# Shaping a minibinder against glutaredoxin

Our starting design is a helical minibinder of 92 residues that rests its first two helices against a glutaredoxin from Eubacteriales.

The binder begins as: PSEDEEIMENQVKLAERFKRELRRLMGSPMPLRQIRKRLRVFIRALKLQIDFIKRAFKDDPRVRDRLLRLPKKILREVEAMLREIRRRIAAQ

The target reads: MSKNVLIYTFETCPYCIRAKRLLSRNNIEFQEVDITNDEDKLNDLEKKTGVGTVPQIFVDGNFIGGCDDLYELYRNKEFPKVFGE

Backbone model:
Amino acid sequence: MSKNVLIYTFETCPYCIRAKRLLSRNNIEFQEVDITNDEDKLNDLEKKTGVGTVPQIFVDGNFIGGCDDLYELYRNKEFPKVFGE
Amino acid sequence: PSEDEEIMENQVKLAERFKRELRRLMGSPMPLRQIRKRLRVFIRALKLQIDFIKRAFKDDPRVRDRLLRLPKKILREVEAMLREIRRRIAAQ
């Protein structure tokens, strides 16, 4: 069963564009939640994760990090482990 | 086009988008408290762009500084506007 990938983004965030591009190049499907101009949602995410920026990436409801964390997983060849298949 | 050229073009388009969005907020009939909320998120997004440009082009200071010119100008304008809006809210 494939993992459920969710990414919270700003439309105006280059790190978000970079993260989505990496997921797409690796054929990882994801749902995007655009929270541009949604301060309340960003604050709620910060309370949950300790991170007040975007992107914020979740796999099956577990926070895995932002753009830097995604690239580190990729460099360490951990994508199959984290995203399945 | 190279990956660096594509990134540069995207940063130019993004900075111009920030400029347009700021103009829209300046002319908005929204309540001051709602404008304040929008400006706080706007600053966070703009700082993300500035940080991204600094990191992506750290080895090319000429390109880096050129790309940063407009976002940094917009950031100064937004921060000044936020201070003014806070003063107006406090005066209510």
């Amino acid at each position: 069963m494939s993992k459920n990938v969710l990414i919270y983004t700003f439309e105006t965030c280059p790190y978000c564009i970079r993260a989505k591009r990496l997921l797409s190049r690796n054929n990882i499907e994801f749902q995007e939640v655009d929270i541009t101009n949604d301060e309340d949602k960003l604050n709620d995410l910060e309370k949950k994760t300790g991170v007040g920026t975007v992107p914020q990436i979740f796999v099956d409801g577990n926070f895995i990090g932002g753009c830097d964390d995604l690239y580190e997983l990729y460099r360490n060849k951990e994508f199959p482990k984290v995203f399945g298949e | 086009p190279s990956e660096d050229e594509e990134i540069m073009e995207n940063q130019v388009k993004l900075a111009e988008r920030f400029k347009r969005e700021l103009r829209r907020l300046m002319g908005s009939p929204m309540p001051l408290r709602q404008i304040r909320k929008r400006l706080r998120v706007f600053i966070r997004a703009l700082k993300l762009q500035i940080d991204f440009i600094k990191r992506a082009f750290k080895d090319d200071p000429r390109v880096r500084d050129r790309l940063l010119r407009l976002p940094k100008k917009i950031l100064r304008e937004v921060e000044a506007m936020l201070r003014e809006i806070r003063r107006r809210i406090a005066a209510q």

Helix 1 lies along the target's E11, T12 and P14. Helix 2 covers the target's F10 and Y15 with nonpolar side chains, flanked by salt bridges to its E39, D40 and D68. Structures and outcomes alike are computed, not measured, with each mutation's effect inferred from a model's assessment of the interface. Each candidate is compared with the working design, the best one so far.

## 1. R55→E

Binder R55, on helix 2, lies against target Y15, hydrogen-bonds to it and forms a salt bridge with target D68. Does R55→E raise predicted binding?

It doesn't; it lowers it sharply, and the model can no longer place the binder reliably. Glutamate probably turns the attraction to target D68 into repulsion.

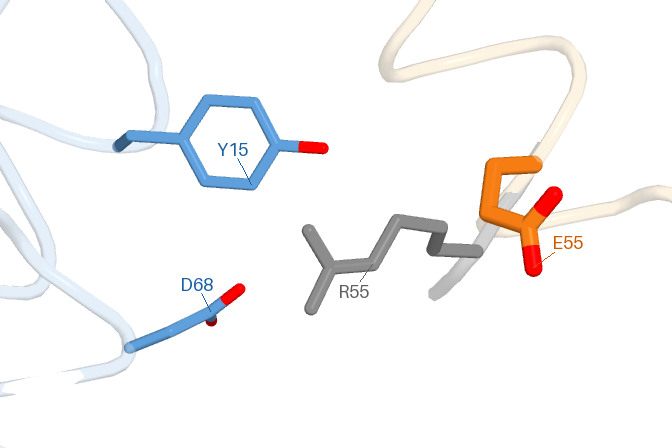
R55→E beside target Y15 and D68, with the old side chain gray, the new one orange and target residues blue. These views use one predicted model apiece and draw its polar contacts as dashes; a bond that most other predictions lack is treated as absent in the text.

## 2. A45→L

The methyl group of binder A45, on helix 2, meets target F10. Is the A45→L candidate predicted to bind worse than the working design?

Yes, worse. Leucine still touches F10, but binder K37, R38 and R40 lose contacts with the target's N37–D40 stretch. The extra bulk may prop the helix away.

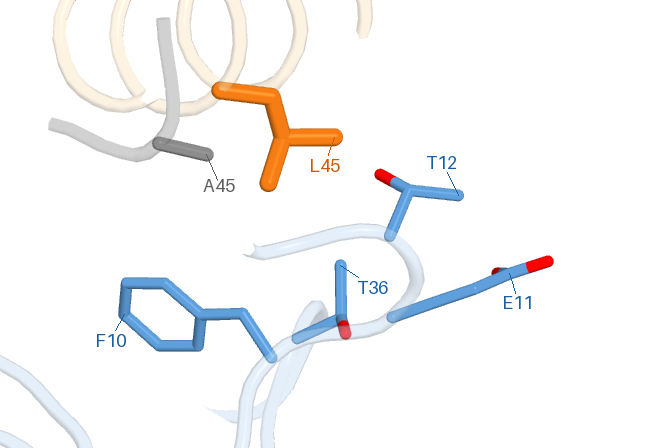
A45→L among target F10, E11, T12 and T36.

## 3. R44→N

Next door, binder R44 leans on target L42. Can you tell whether R44→N improves modelled binding?

No, it declines steeply, leaving no trustworthy pose. Asparagine is presumably too short and polar to replace the arginine's long hydrocarbon stem against a leucine.

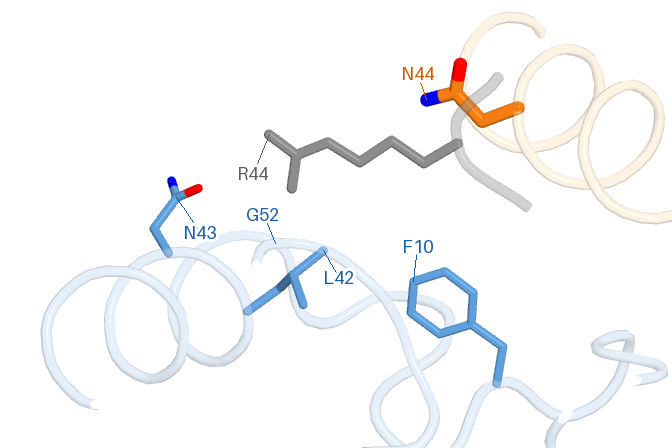
R44→N with target F10, L42, N43 and G52.

## 4. D51→N

Binder D51, on helix 2, hydrogen-bonds to target Y15. Would you say D51→N raises predicted binding?

It doesn't; it lowers it. The hydrogen bond survives, while binder Q49 loses touch with target P14. A charged carboxylate may be the better partner for the tyrosine hydroxyl.

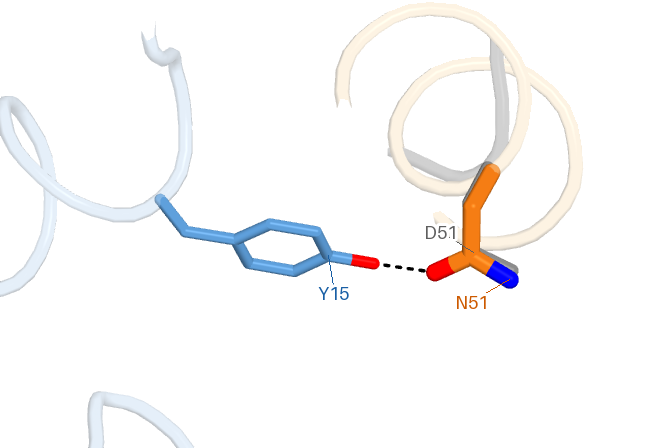
D51→N next to target Y15.

## 5. L14→F

Over on helix 1, binder L14 sits against target T12 and P14. Is L14→F expected to bind worse?

Yes, worse. Phenylalanine keeps only T12. The start of helix 1 gains contacts, but binder R17 loses its packing against target E11 and T12, and binder K37 its bridge to target D40. The ring may be too bulky to seat well.

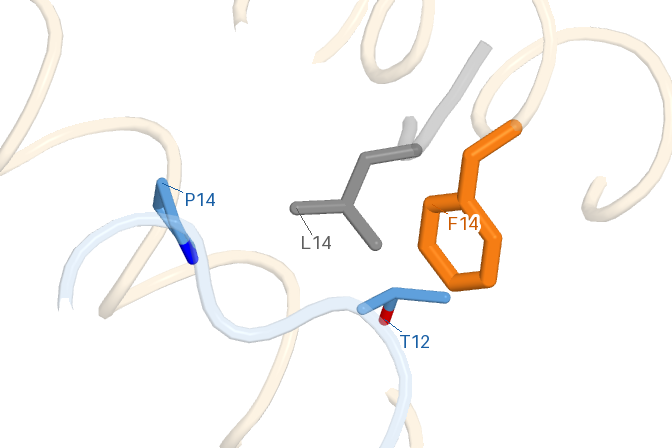
L14→F near target T12 and P14.

## 6. L48→I

Binder L48, on helix 2, nestles among target F10, Y15 and T53. Compared with the working design, does L48→I improve computed binding?

No, the two are on a par, so leucine stays. Isoleucine holds F10 and Y15, though the T53 contact goes, as does binder Q49's with target P14. A nonpolar group of equal size appears sufficient.

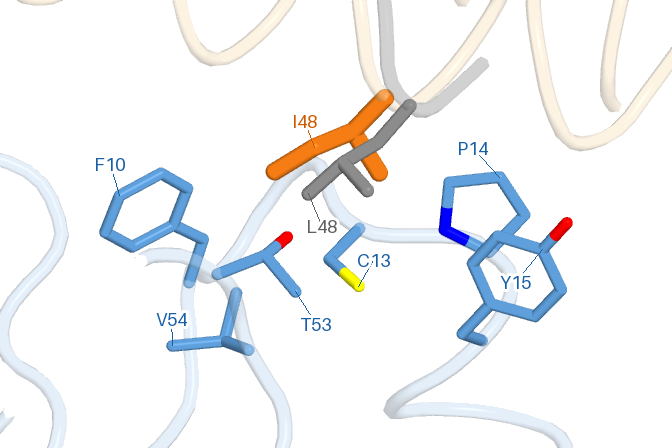
L48→I amid target F10, Y15, T53 and their neighbours.

## 7. L14→V

Return to binder L14 and its contacts with target T12 and P14. Does L14→V raise predicted binding?

It does, greatly, and this becomes the working design. Valine touches target E11 and T12. Binder E3 gains salt bridges to target R21 and R25, and binder D4 to target R18, although binder R17 and R55 lose some packing. In this setting, the smaller residue may let helix 1 settle toward the target's arginines.

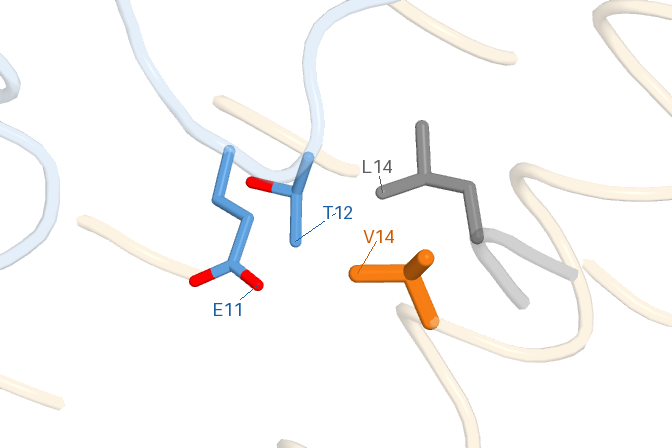
L14→V by target E11 and T12, with the old binder laid onto the new pose.

## 8. I7→Q

Binder I7, on helix 1, now rests on target P14, I17 and R18. Is I7→Q predicted to be the weaker binder?

Yes, by far. Glutamine finds no lasting contact, and the salt bridges from binder E3 and D4 disappear. Isoleucine seems to be a hydrophobic anchor that holds those charges near their partners.

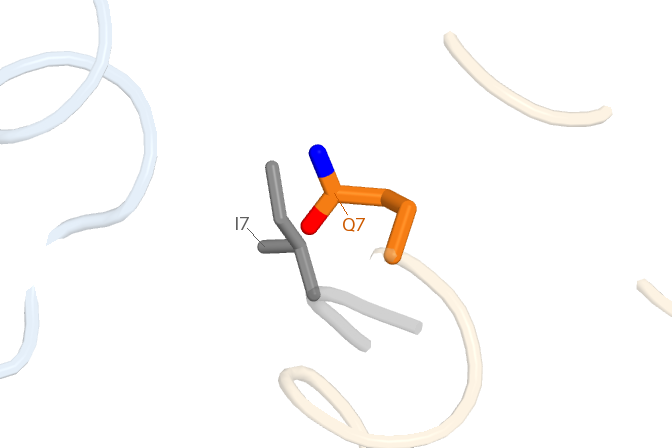
I7→Q, with the old binder laid onto the new pose and no target residue close enough to draw.

## 9. K37→N

Binder K37, on helix 2, pairs with target D40. Can you tell if K37→N improves modelled binding?

No, it is about level, and lysine stays. Asparagine gives up the salt bridge and touches target E39. Either that compensates, or the bridge contributes little, as is common for ion pairs exposed to water.

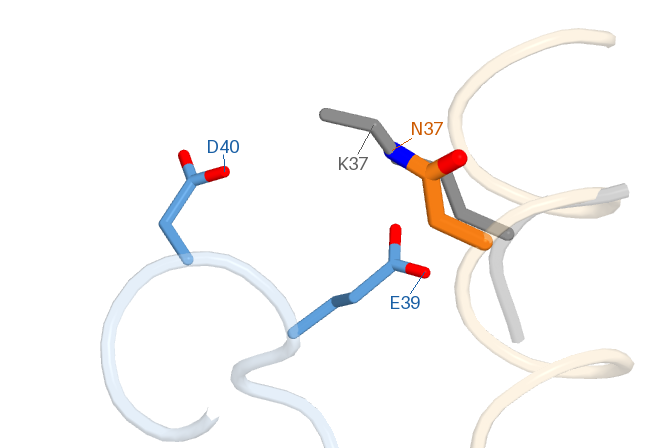
K37→N alongside target E39 and D40.

## 10. R20→E/F42→L/A45→G

Binder R20, on helix 1, has no stable target contact; on helix 2, F42 grazes target T12 and A45 meets target F10. Does R20→E/F42→L/A45→G raise predicted binding?

It doesn't; it lowers it severely. None of the new residues holds a target contact, and binder E3, D4 and M8 lose or change partners. Glycine removes the methyl from against F10 and may loosen the helix, but we cannot single out one mutation.

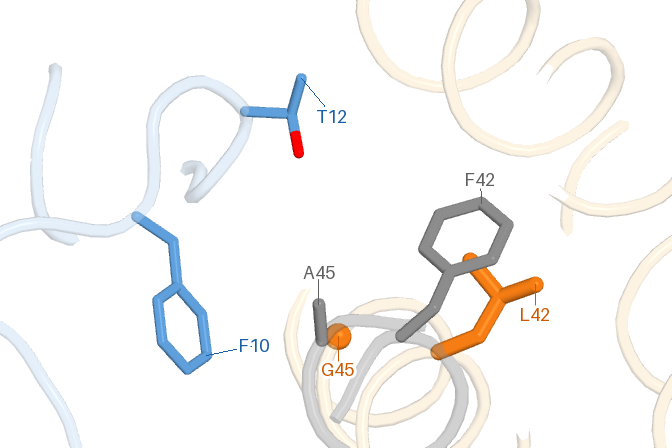
A45→G and F42→L with target F10 and T12.

## 11. L48→K

Binder L48 still lies among target F10, Y15 and T53. Is L48→K expected to bind worse than the working design?

Yes, much worse, and the model finds no dependable placement. The likely cost is stripping water from a charged group to fit it into a largely nonpolar patch.

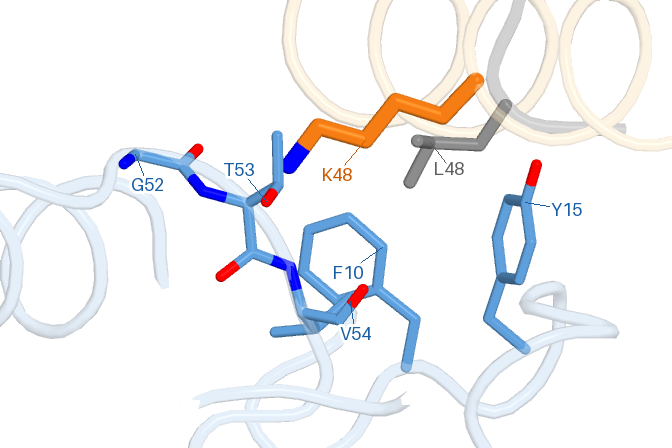
L48→K laid onto the earlier design's pose, with target F10, Y15, G52, T53 and V54.

## 12. V41→I

Binder V41, on helix 2, contacts target F10 and E39. Would you expect V41→I to improve on the working design?

Yes, predicted binding improves, and the mutation is carried forward. Isoleucine keeps those partners and also reaches target D38. Its extra carbon probably fills spare room without disturbing the neighbours.

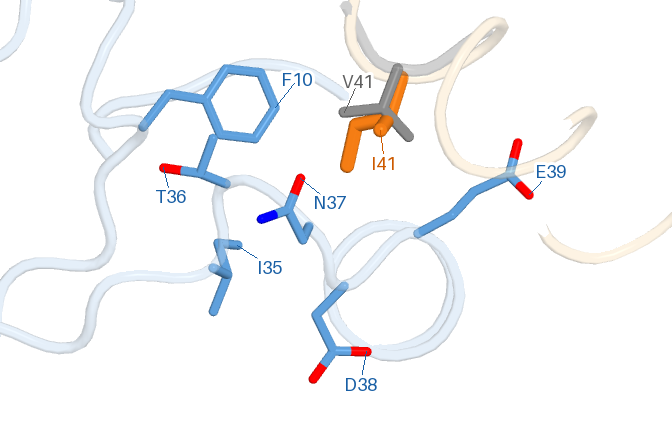
V41→I beside target F10 and the stretch from I35 to E39.

## 13. F18→K/K54→E/L67→F

Binder F18, on helix 1, covers target E11, T12 and T36. Binder K54 on helix 2 and L67 on helix 3 make no persistent target contact. Does F18→K/K54→E/L67→F raise computed binding?

It does, and all three join the working design. Binder K18 hydrogen-bonds to target N37, while E54 and F67 remain without steady partners. Binder I41 gains target L42, L48 trades target F10 for V54, and Q49 loses a hydrogen bond to the target's T12 backbone. Lysine may suit these polar loops, but the other mutations could act through the binder's fold, so the credit stays with the set.

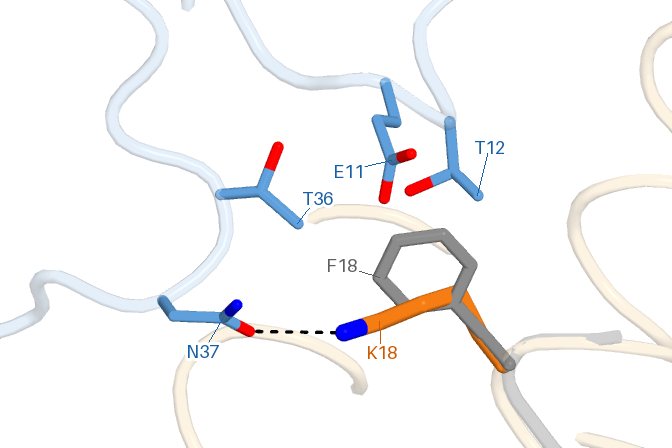
F18→K among target E11, T12, T36 and N37.

## 14. V14→L

Binder V14 touches target E11 and T12. Is V14→L, which restores the starting residue, predicted to bind worse?

No, they're comparable, and valine stays. Leucine only brushes E11 and T12, and binder Q11 loses target I17. Valine's earlier advantage apparently depends on the surrounding sequence; the contacts don't explain how.

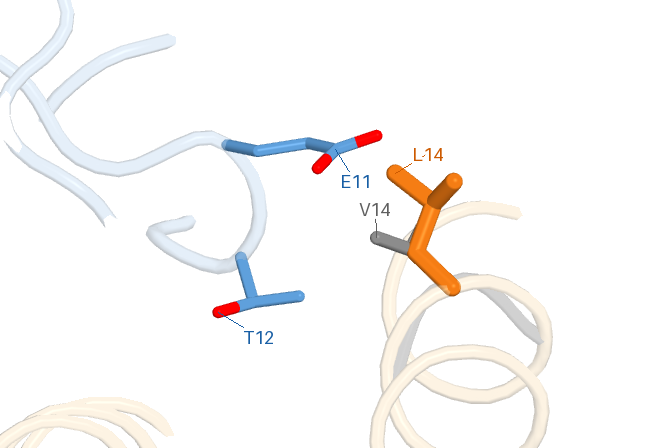
V14→L next to target E11 and T12.

## 15. A45→L

Binder A45 still faces target F10. In the present working design, does A45→L improve modelled binding?

No, it falls a long way. Leucine reaches target F10, T12 and C13, but binder Q11 loses its hold on target P14 and the E11 backbone. Binder K18 swaps target N37 for a salt bridge to E11. The added contacts probably reflect crowding that displaces helix 1.

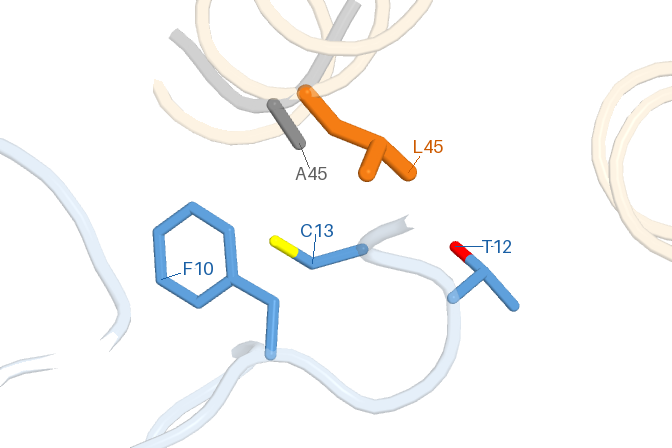
A45→L against target F10, T12 and C13.

## 16. L48→V

Binder L48 now contacts target Y15, T53 and V54. Does L48→V raise predicted binding?

It doesn't; it lowers it. Valine keeps Y15 and T53 but misses V54. Since isoleucine is tolerated in an earlier candidate, lost volume is a likelier cause than branching.

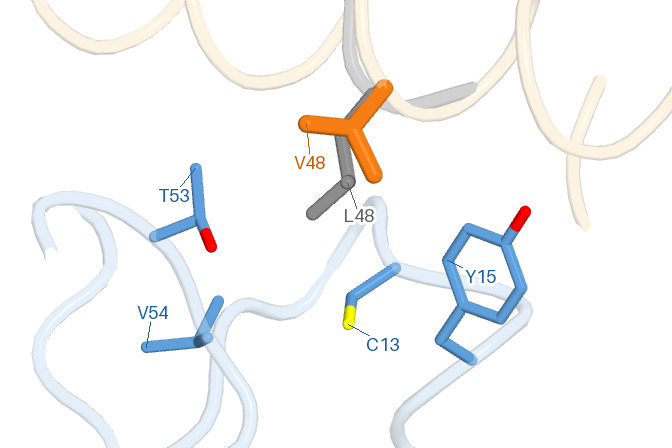
L48→V with target C13, Y15, T53 and V54.

## 17. A45→F

Consider binder A45 against target F10 again. Is A45→F, which sets a ring beside a ring, expected to bind worse?

Yes, far worse. Phenylalanine touches target F10, L42 and V54, but binder R40 loses target E39 and binder I41 loses target D38. As with leucine, bulk here seems to pry other contacts apart.

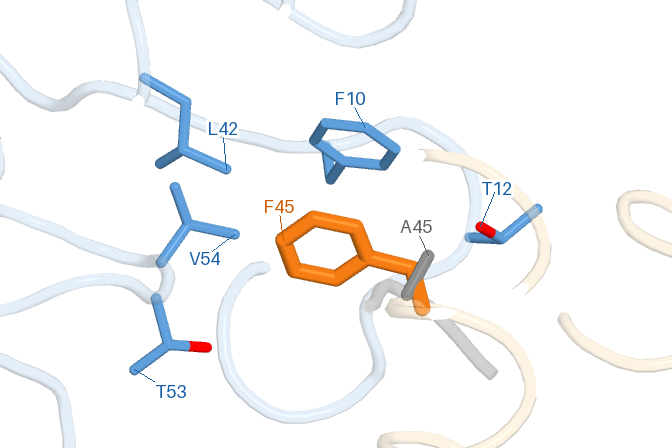
A45→F amid target F10, T12, L42, T53 and V54.

## 18. K18→N

Binder K18 hydrogen-bonds to target N37. Can you tell whether K18→N improves predicted binding?

No, it is on a par, and lysine stays. Asparagine hydrogen-bonds to target E11 and T12 instead, which suggests that these loops offer alternative polar partners and do not require a positive charge.

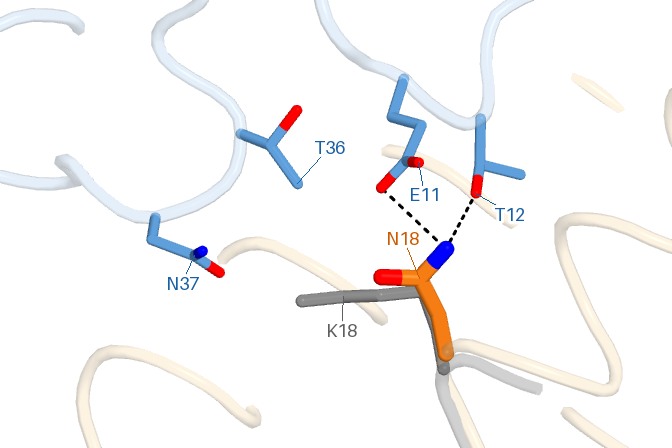
K18→N near target E11, T12, T36 and N37.

## What does this target want from a binder?

The best design overall is candidate 13, carrying L14→V/F18→K/V41→I/K54→E/L67→F. It is predicted to bind far better than the start, with a confidently modelled interface.

Its sequence is: PSEDEEIMENQVKVAERKKRELRRLMGSPMPLRQIRKRLRIFIRALKLQIDFIERAFKDDPRVRDRFLRLPKKILREVEAMLREIRRRIAAQ

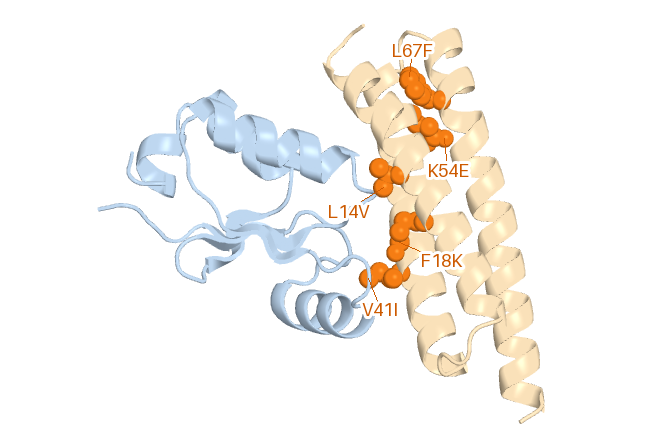
The whole final complex, with the target pale blue, the binder pale orange and side chains that differ from the start as orange spheres.

On helix 2, the predictions favor closely sized nonpolar residues over the target's F10 and Y15: isoleucine at binder position 41, a small alanine at 45, and leucine or perhaps isoleucine at 48. Around them, they favor a long arginine at 44, which ends up reaching target L42, N43 and E46, an aspartate at 51 for target Y15, and an arginine at 55 for target Y15 and D68.

On helix 1, they favor a hydrophobic anchor at position 7, with binder E3, D4 and E6 facing the target's arginines and binder Q11 hydrogen-bonding to the backbone of target E11 and C13. Position 14 suits valine, though leucine matches it in the later setting. Binder positions 18 and 37 are more forgiving, each accepting lysine or asparagine.

The predictions argue against bulk at binder position 45, phenylalanine at 14, a charged or smaller residue at 48, a short polar one at 44, a polar one at 7, neutralizing 51 and reversing the charge at 55. They favor added bulk where it fills a gap and leaves the rest of the interface seated.